User: The target is the gliding motility lipoprotein GldH from Bacteroidota, possibly just one domain of it, and the binder is a nanobody.

Target: MTNFLRLFFVVIGISLFSCDKNRVYDTYQTVPLVGWHKDSVMSFNLKNVDTITNYNLFINLRADQNYPYNNLFLETTISFPYGKEIVDTLEYKMAHPDGRLLGQGTGSLKESKLWLREEVRFPEQGQYTLKIKQLMRAQGEIEPLEYLPGITEIGVRIEQVTP

Starting nanobody: QVQLQESGGGLVQAGGSLRLSCAASGRTDEIYAMGWFRQAPGKEREFVAAIDYDFESIKYVDSVKGRFTISRDNSKNTVYLEMNSLKPEDTAVYYCGASTRFLRSLRDLRGYKYWGQGTQVTVSS

Modelled complex:
């Protein structure tokens, strides 16, 4: 086989392997079957990020037919290596008006990829953490729901943004 | 709470340059992001450029990439928009916006709670 043909096959092989390049972090944690407790914090140590590249951040979740609400309120905390913390409350639509869950999948389990941040840098060198907790309340209640049913897994996904 | 003052607009020939400034005052320690938006006659306000204070992310609308530069001077609580190679299509009122909340997207004008009064930029052919 000529050197040209060998180079051609190597280039083709490299191209096939590059289809997953944008995904740099994709991790789920399991929610207990009793539900997602109001004090249960899902913590993610972010990896494979540098200080120069822009990234897209997502919250991934899996929900089943026991999820009873049309929305989901989450509190996120991003802890920076040098000690800065950013806390915010997010609201996501979870279901159609008739109660059927949004998301992708067959059967009772639906996966959703929810935007968290678009095109951000991680400007500090070191360990970042992302903590997620549920902030759902029952209708008319001031207190948070003690156990949120129907979320089976919660995850964080980071994608590299190419120029 | 947060007050914004734009300056630096004016009339310029096509191909020319302008530098816009947006000075923030009041509770400036609560600002998470600042951005520039513009509104041409008969059009809706559109995103131009923004900078995130915490992640230091910078975003531009495609039509200004390579021509406009957003930058920040923390000591003066001021954000700048350097506009080079100006075109007649850049003619608009330019508004400075600020957010005191975490923004999912710097491009979404609905996330900016505080606005300046605007400064006119006119690019003649």
């Amino acid at each position: 086989m000529t050197n040209f043909l060998r180079l051609f096959f190597v280039v083709i092989g490299i191209s096939l392997f590059s289809c997953d390049k944008n995904r740099v972090y994709d991790t789920y944690q399991t929610v207990p079957l009793v539900g997602w407790h109001k004090d249960s914090v899902m913590s993610f140590n972010l990896k494979n990020v540098d200080t120069i590249t822009n990234y897209n951040l997502f919250i991934n979740l899996r929900a089943d037919q026991n999820y009873p609400y049309n929305n989901l309120f989450l509190e996120t905390t991003i802890s920076f290596p040098y000690g800065k913390e950013i806390v915010d409350t997010l609201e996501y639509k979870m279901a159609h008006p008739d109660g059927r869950l949004l998301g992708q999948g067959t059967g009772s389990l639906k996966e959703s990829k929810l935007w968290l941040r678009e095109e951000v840098r991680f400007p500090e060198q070191g360990q970042y953490t992302l903590k997620i907790k549920q902030l759902m309340r029952a209708q008319g209640e001031i207190e948070p729901l003690e156990y949120l049913p129907g979320i089976t897994e919660i995850g964080v996904r980071i994608e590299q943004v190419t120029p | 709470q947060v007050q914004l003052q734009e300056s630096g607009g004016g009339l310029v020939q096509a191909g020319g340059s302008l530098r816009l400034s947006c000075a923030a005052s009041g509770r400036t320690d609560e600002i998470y992001a600042m951005g520039w938006f513009r509104q041409a006659p008969g059009k809706e306000r559109e995103f131009v450029a923004a900078i995130d204070y915490d992640f230091e992310s910078i975003k531009y609308v495609d039509s200004v990439k390579g021509r406009f530069t957003i930058s920040r001077d923390n000591s003066k609580n001021t954000v700048y928009l350097e506009m080079n190679s100006l075109k007649p299509e850049d003619t608009a009122v330019y508004y400075c916006g600020a957010s005191t909340r975490f923004l999912r997207s710097l491009r979404d004008l609905r996330g900016y709670k505080y606005w300046g009064q605007g400064t006119q930029v006119t690019v003649s052919s």

Where do they meet?

Model: The site lies mostly on target strands, where hydrophobic F80, I86 and V120 accompany charged K84, D88, R117, E118 and E119. The nanobody reaches it mainly through CDR2 and CDR3, numbered here sequentially along the chain. Every structure and binding outcome is a computed prediction, and none is a measurement.

User: What happens with R to Y at both binder positions 104 and 107?

Model: In CDR3, R104 rests on target W115 and shares a backbone hydrogen bond with E118, while binder R107 forms salt bridges with target E118 and E119. The mutant scores below the parent sequence, meaning the best design so far. No reliable pose emerges, but losing positive charge beside two glutamates is a plausible cause.

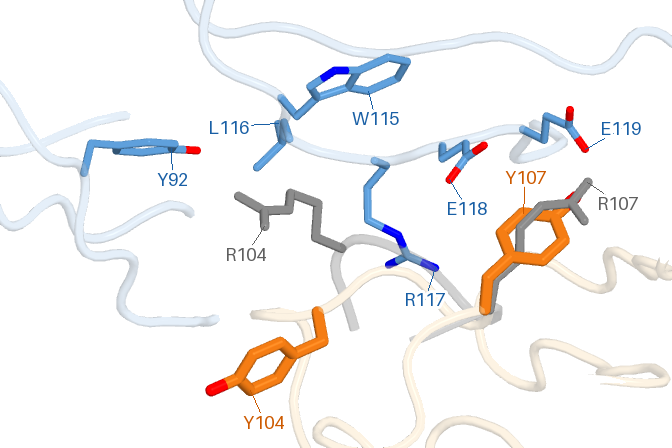
R to Y at positions 104 and 107 is overlaid on the earlier pose near target W115, E118 and E119, with old side chains gray, new ones orange and target residues blue. Throughout, dashed lines are the polar contacts of just the one model drawn; the text counts only contacts that most of the models share.

User: And S to K at position 105?

Model: This CDR3 serine touches and hydrogen-bonds to target E118. Predicted binding is reduced, and the binder's placement becomes uncertain. Lysine may be too long here, despite its complementary charge.

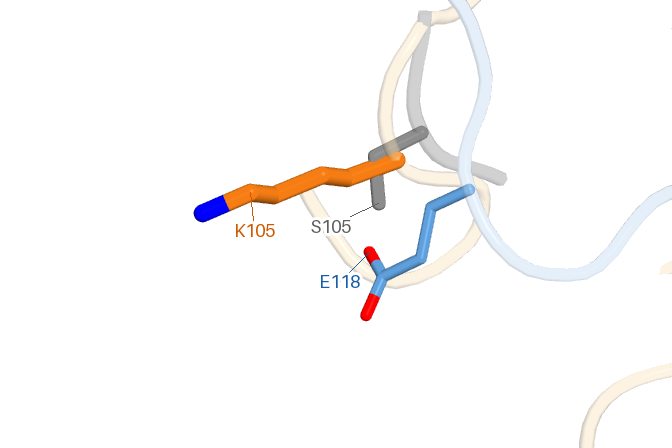
S to K at position 105 is shown beside target E118.

User: What about L to E at position 103 with R to H at 104?

Model: In CDR3, L103 grazes target R117, and R104 contacts target W115 and E118. The pair is predicted to be tolerated, but is not carried forward. E103 brushes target E91 and W115, and H104 has no lasting contact. New hydrogen bonds from binder K59 and L106 to target E118 may offset the losses.

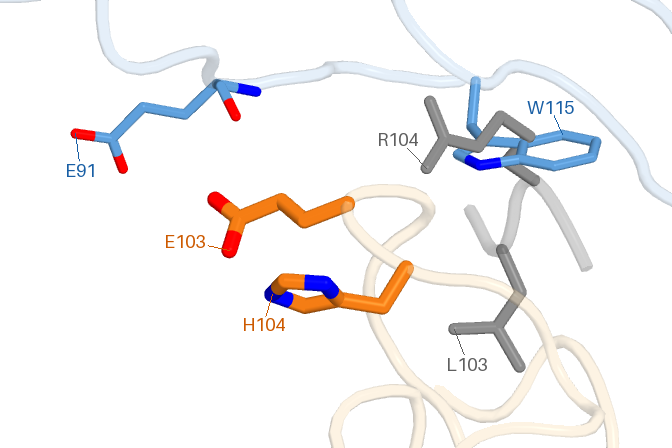
L to E at position 103 and R to H at 104 appear near target E91 and W115, with the old binder overlaid on the new pose.

User: How does R to H at position 101 fare?

Model: This CDR3 arginine has no consistent target partner. Predicted binding is essentially unchanged, and the parent sequence stays. Histidine finds no partner either, which probably explains it.

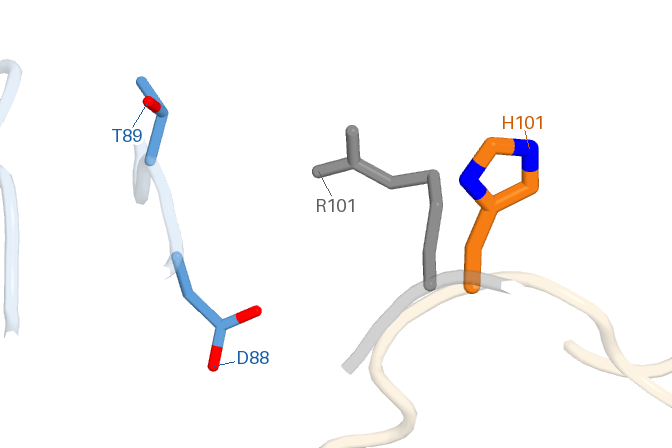
R to H at position 101 is drawn with target D88 and T89.

User: What does E to A at position 56 do?

Model: E56, in CDR2, makes a salt bridge and a backbone hydrogen bond with target R121 and lies against P123. The modelled interaction gets weaker. There is no dependable pose, though alanine plausibly gives up useful charge and packing.

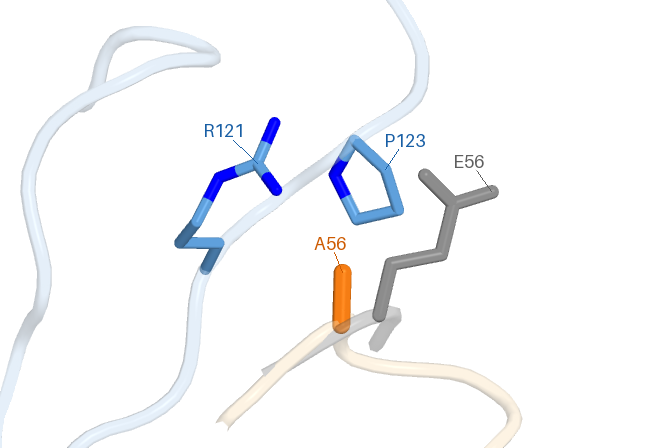
E to A at position 56 is shown with target R121 and P123.

User: And E to W at position 56?

Model: It replaces the same glutamate against target R121 and P123. This mutant also scores below the parent sequence, with its placement unresolved. Aromatic bulk apparently cannot substitute for glutamate.

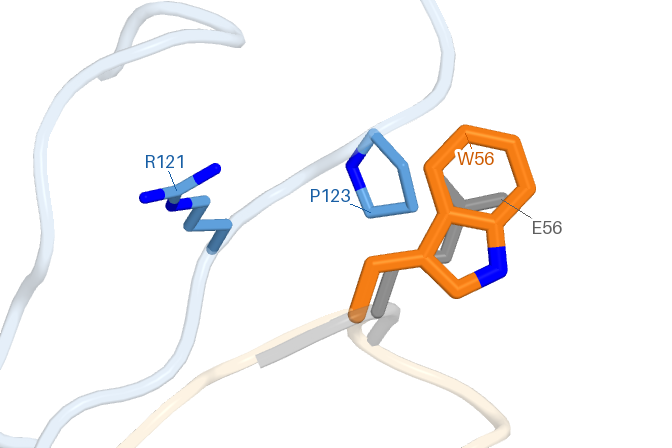
E to W at position 56 is shown with target R121 and P123.

User: What about D to Y at position 54?

Model: This CDR2 aspartate touches target K84 and I86, with a salt bridge and a backbone hydrogen bond to K84. Predicted binding is greatly improved, and the mutant becomes the parent sequence. Y54 keeps those contacts except the salt bridge. Elsewhere, binder K59 gains a hydrogen bond to target N54, and binder F102 trades target L90 for I86. The ring may cover I86 and the hydrocarbon stem of K84 better, though the contacts hardly explain so large a gain.

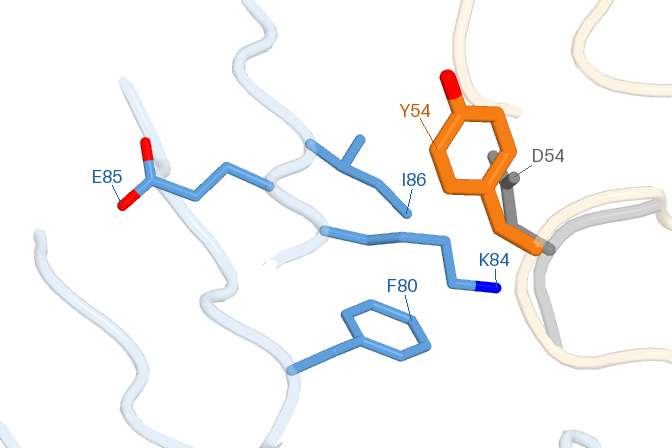
D to Y at position 54 appears among target F80, K84, E85 and I86.

User: What follows from F to Y at position 102?

Model: F102, in CDR3, now lies against target I78, I86, D88 and R117. The modelled interaction gets stronger, so the change is kept. Y102 contacts target D88, L90, L116 and R117 and hydrogen-bonds to the L116 backbone. Its hydroxyl probably anchors the ring, outweighing some lost packing by binder F55 and a lost salt bridge from binder R101 to target D88.

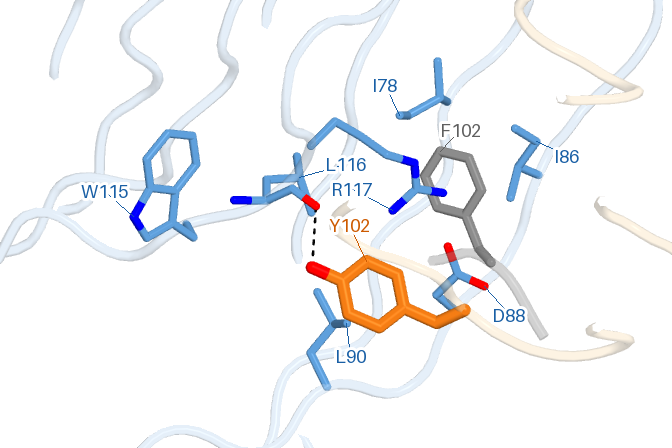
F to Y at position 102 is drawn with target D88, L90, L116 and R117.

User: And Y to E at position 54?

Model: Y54 rests on target K84 and I86. The mutant scores far below the parent sequence and yields no trustworthy pose. Since aspartate also trails tyrosine, this spot seems to prefer a ring to an acid, despite the nearby lysine.

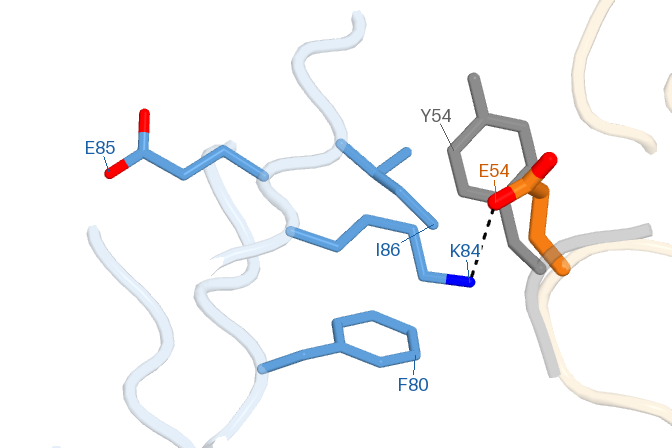
Y to E at position 54 is shown near target K84 and I86.

User: How about S to Y at position 105?

Model: The serine sits against target E118. Predicted binding is sharply reduced. Y105 holds no stable contact, and binder Y54 and K59 lose their hydrogen bonds to target K84 and N54. The ring may not fit, shifting the binder.

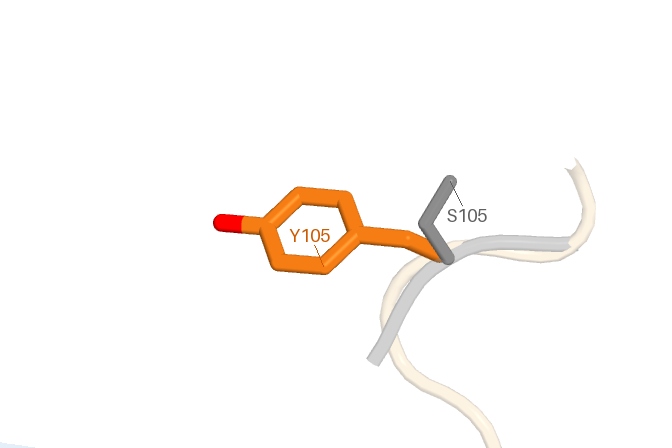
S to Y at position 105 is shown with the old binder overlaid on the new pose and no target residue close enough to draw.

User: What about Y to R at position 54 with F to L at 55?

Model: Y54 touches target K84 and I86, while its CDR2 neighbour F55 contacts target F80, I86, R117, V120 and R121. The pair is predicted to be damaging. R54 gains a salt bridge with target D88 but approaches positively charged R117, and L55 does not reach target R121. Repulsion or lost aromatic packing could each be responsible.

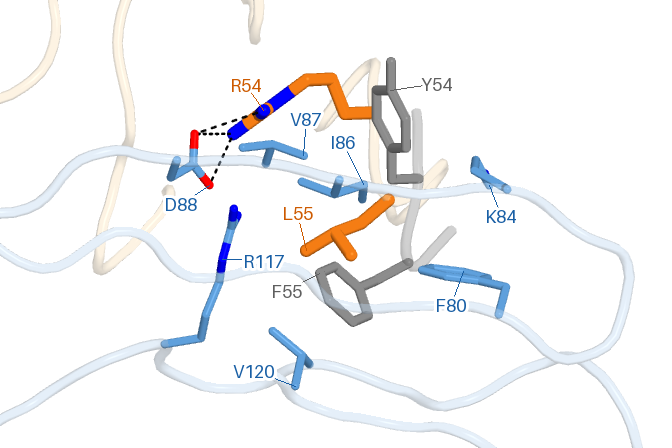
Y to R at position 54 and F to L at 55 appear with target F80, I86, D88 and R117.

User: And S to F at position 105?

Model: Again, the serine's partner is target E118. The modelled interaction gets weaker. F105 reaches target W115 and E118, but binder R107 loses its salt bridge to target E119, and binder Y54 and K59 lose hydrogen bonds. Together with lysine and tyrosine, this suggests the position needs a small residue.

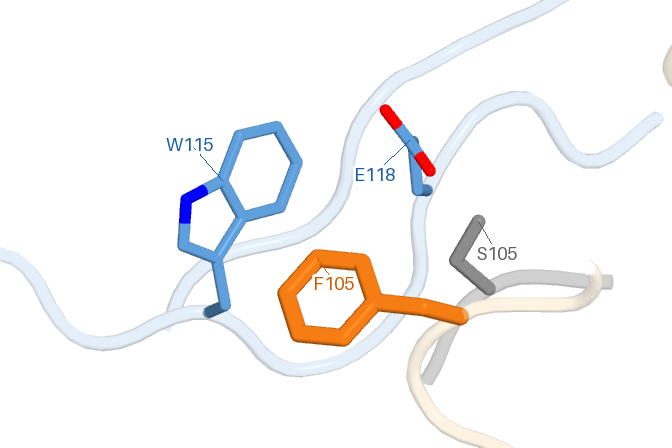
S to F at position 105 is drawn beside target W115 and E118.

User: What do Y to N at position 102 and R to L at 104 do?

Model: Y102 contacts target D88, L90, L116 and R117, and R104 meets target W115 and the E118 backbone. Predicted binding is greatly reduced. N102 hydrogen-bonds to target R117 but leaves L90 and L116, while L104 keeps the backbone bond and adds packing. Losing the ring may matter, but its effect cannot be separated from losing the charge.

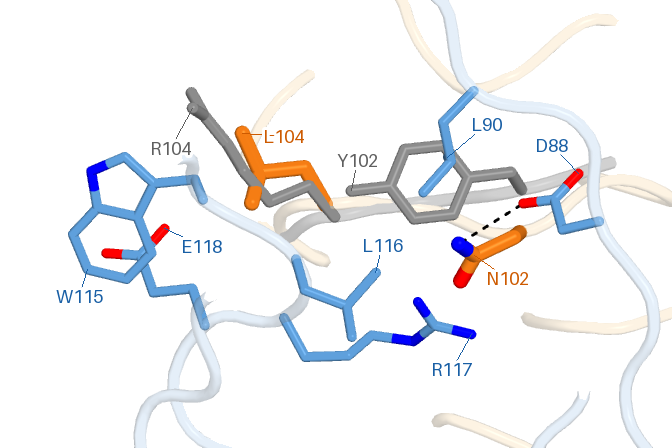
Y to N at position 102 and R to L at 104 appear with target D88, L90 and W115 through E118.

User: What about F to S at position 55 with R to F at 104?

Model: F55 covers the target patch around F80, I86 and V120, and R104 contacts target W115 and E118. The mutant scores far below the parent sequence and cannot be placed reliably. Serine probably leaves that hydrophobic patch uncovered, although either change could contribute.

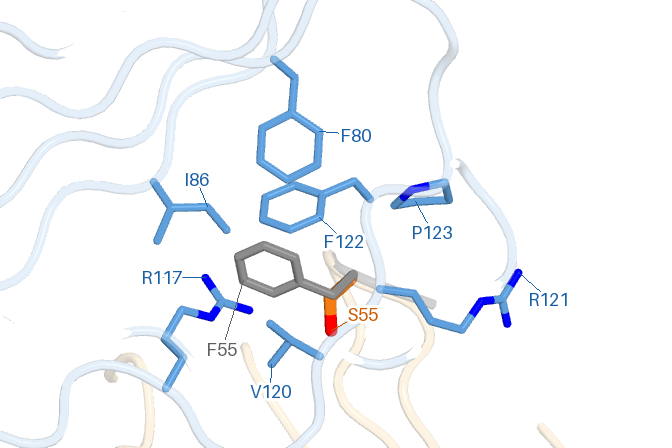
F to S at position 55 is shown among target F80, I86, R117 and V120.

User: And E to S at position 56?

Model: In the current parent sequence, E56 only rests against target P123. The change is predicted to be severely damaging, with no clear pose. That modest contact does not explain the loss, though glutamate's charge may help near target R121 even without a steady salt bridge.

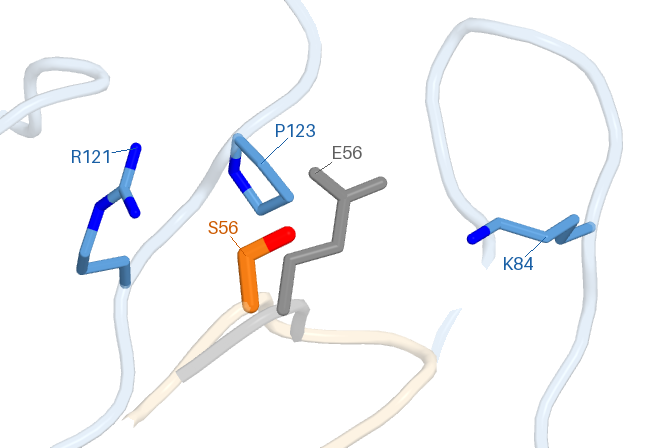
E to S at position 56 is drawn with target K84, R121 and P123.

User: How does L to D at position 103 fare?

Model: The leucine only skims target R117. The modelled interaction gets much weaker. D103 lightly touches target D88 and L90, and binder Y54, S57 and K59 lose hydrogen bonds while F55 gains contacts. Repulsion from target D88 is possible, but glutamate is tolerated here in the earlier double mutant, so charge alone is a doubtful explanation.

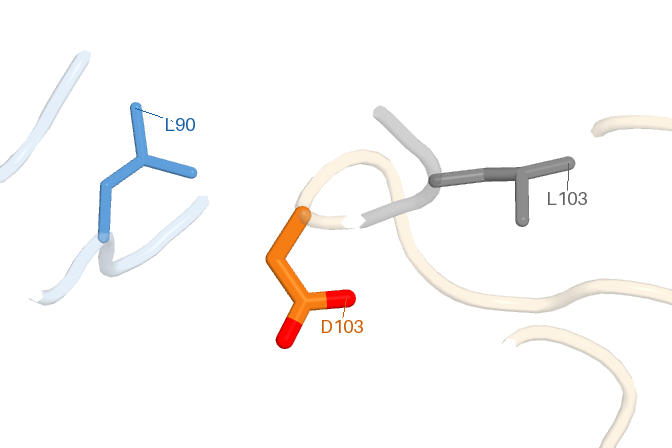
L to D at position 103 appears near target L90, with the old binder overlaid on the new pose.

User: What about Y to R at position 32 with L to I at 103?

Model: Y32, in CDR1, lies on target I86 and hydrogen-bonds to target R117, which L103 grazes. The pair is predicted to be advantageous and is kept. R32 forms a salt bridge with target D88 and a hydrogen bond to the V87 backbone, while the backbone of I103 bonds to target R117. These gains probably outweigh placing R32 near that same positive residue, but neither change can take sole credit.

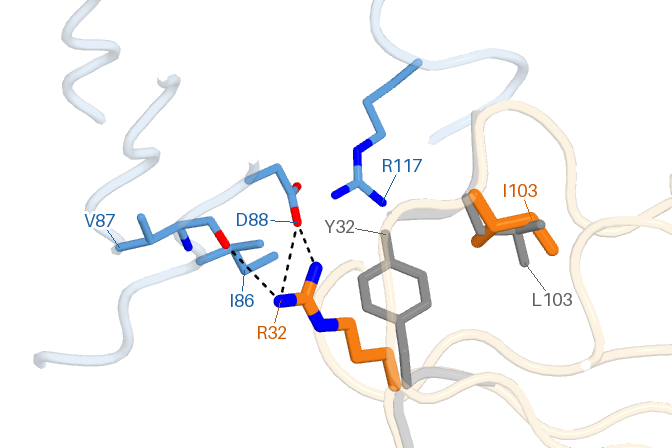
Y to R at position 32 and L to I at 103 are shown with target I86, V87, D88 and R117.

User: Which design is best overall?

Model: That mutant, which carries R32, Y54, Y102 and I103, scores far above the starting nanobody and has a confidently predicted interface.

Its sequence: QVQLQESGGGLVQAGGSLRLSCAASGRTDEIRAMGWFRQAPGKEREFVAAIDYYFESIKYVDSVKGRFTISRDNSKNTVYLEMNSLKPEDTAVYYCGASTRYIRSLRDLRGYKYWGQGTQVTVSS

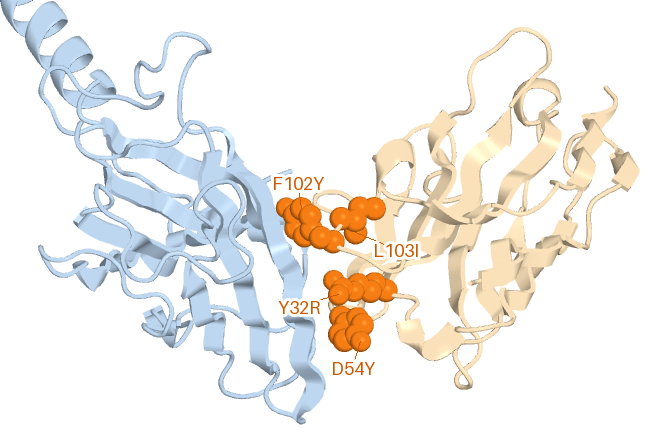
The whole final complex shows the target in pale blue and the binder in pale orange, with side chains that differ from the start as orange spheres.

User: What does this target want from a binder?

Model: The predictions favor aromatic packing supported by polar contacts. In CDR2, that means tyrosine at 54 against target K84 and I86, phenylalanine at 55 over target F80, I86 and V120, and glutamate at 56 beside target R121 and P123. Binder S57 and K59 add hydrogen bonds.

In CDR3, they favor tyrosine at 102, bonding to the target L116 backbone, a small serine at 105, and arginines at 104 and 107 facing target E118 and E119. Isoleucine at 103 is favored together with a CDR1 arginine at 32 that reaches target D88. The preferences at 32, 55, 104 and 107 are less certain, because those positions only change alongside another.

The predictions argue against acids at 54, aspartate at 103, long or bulky side chains at 105, and replacing the glutamate at 56. Removing the rings at 55 or 102 is probably also best avoided.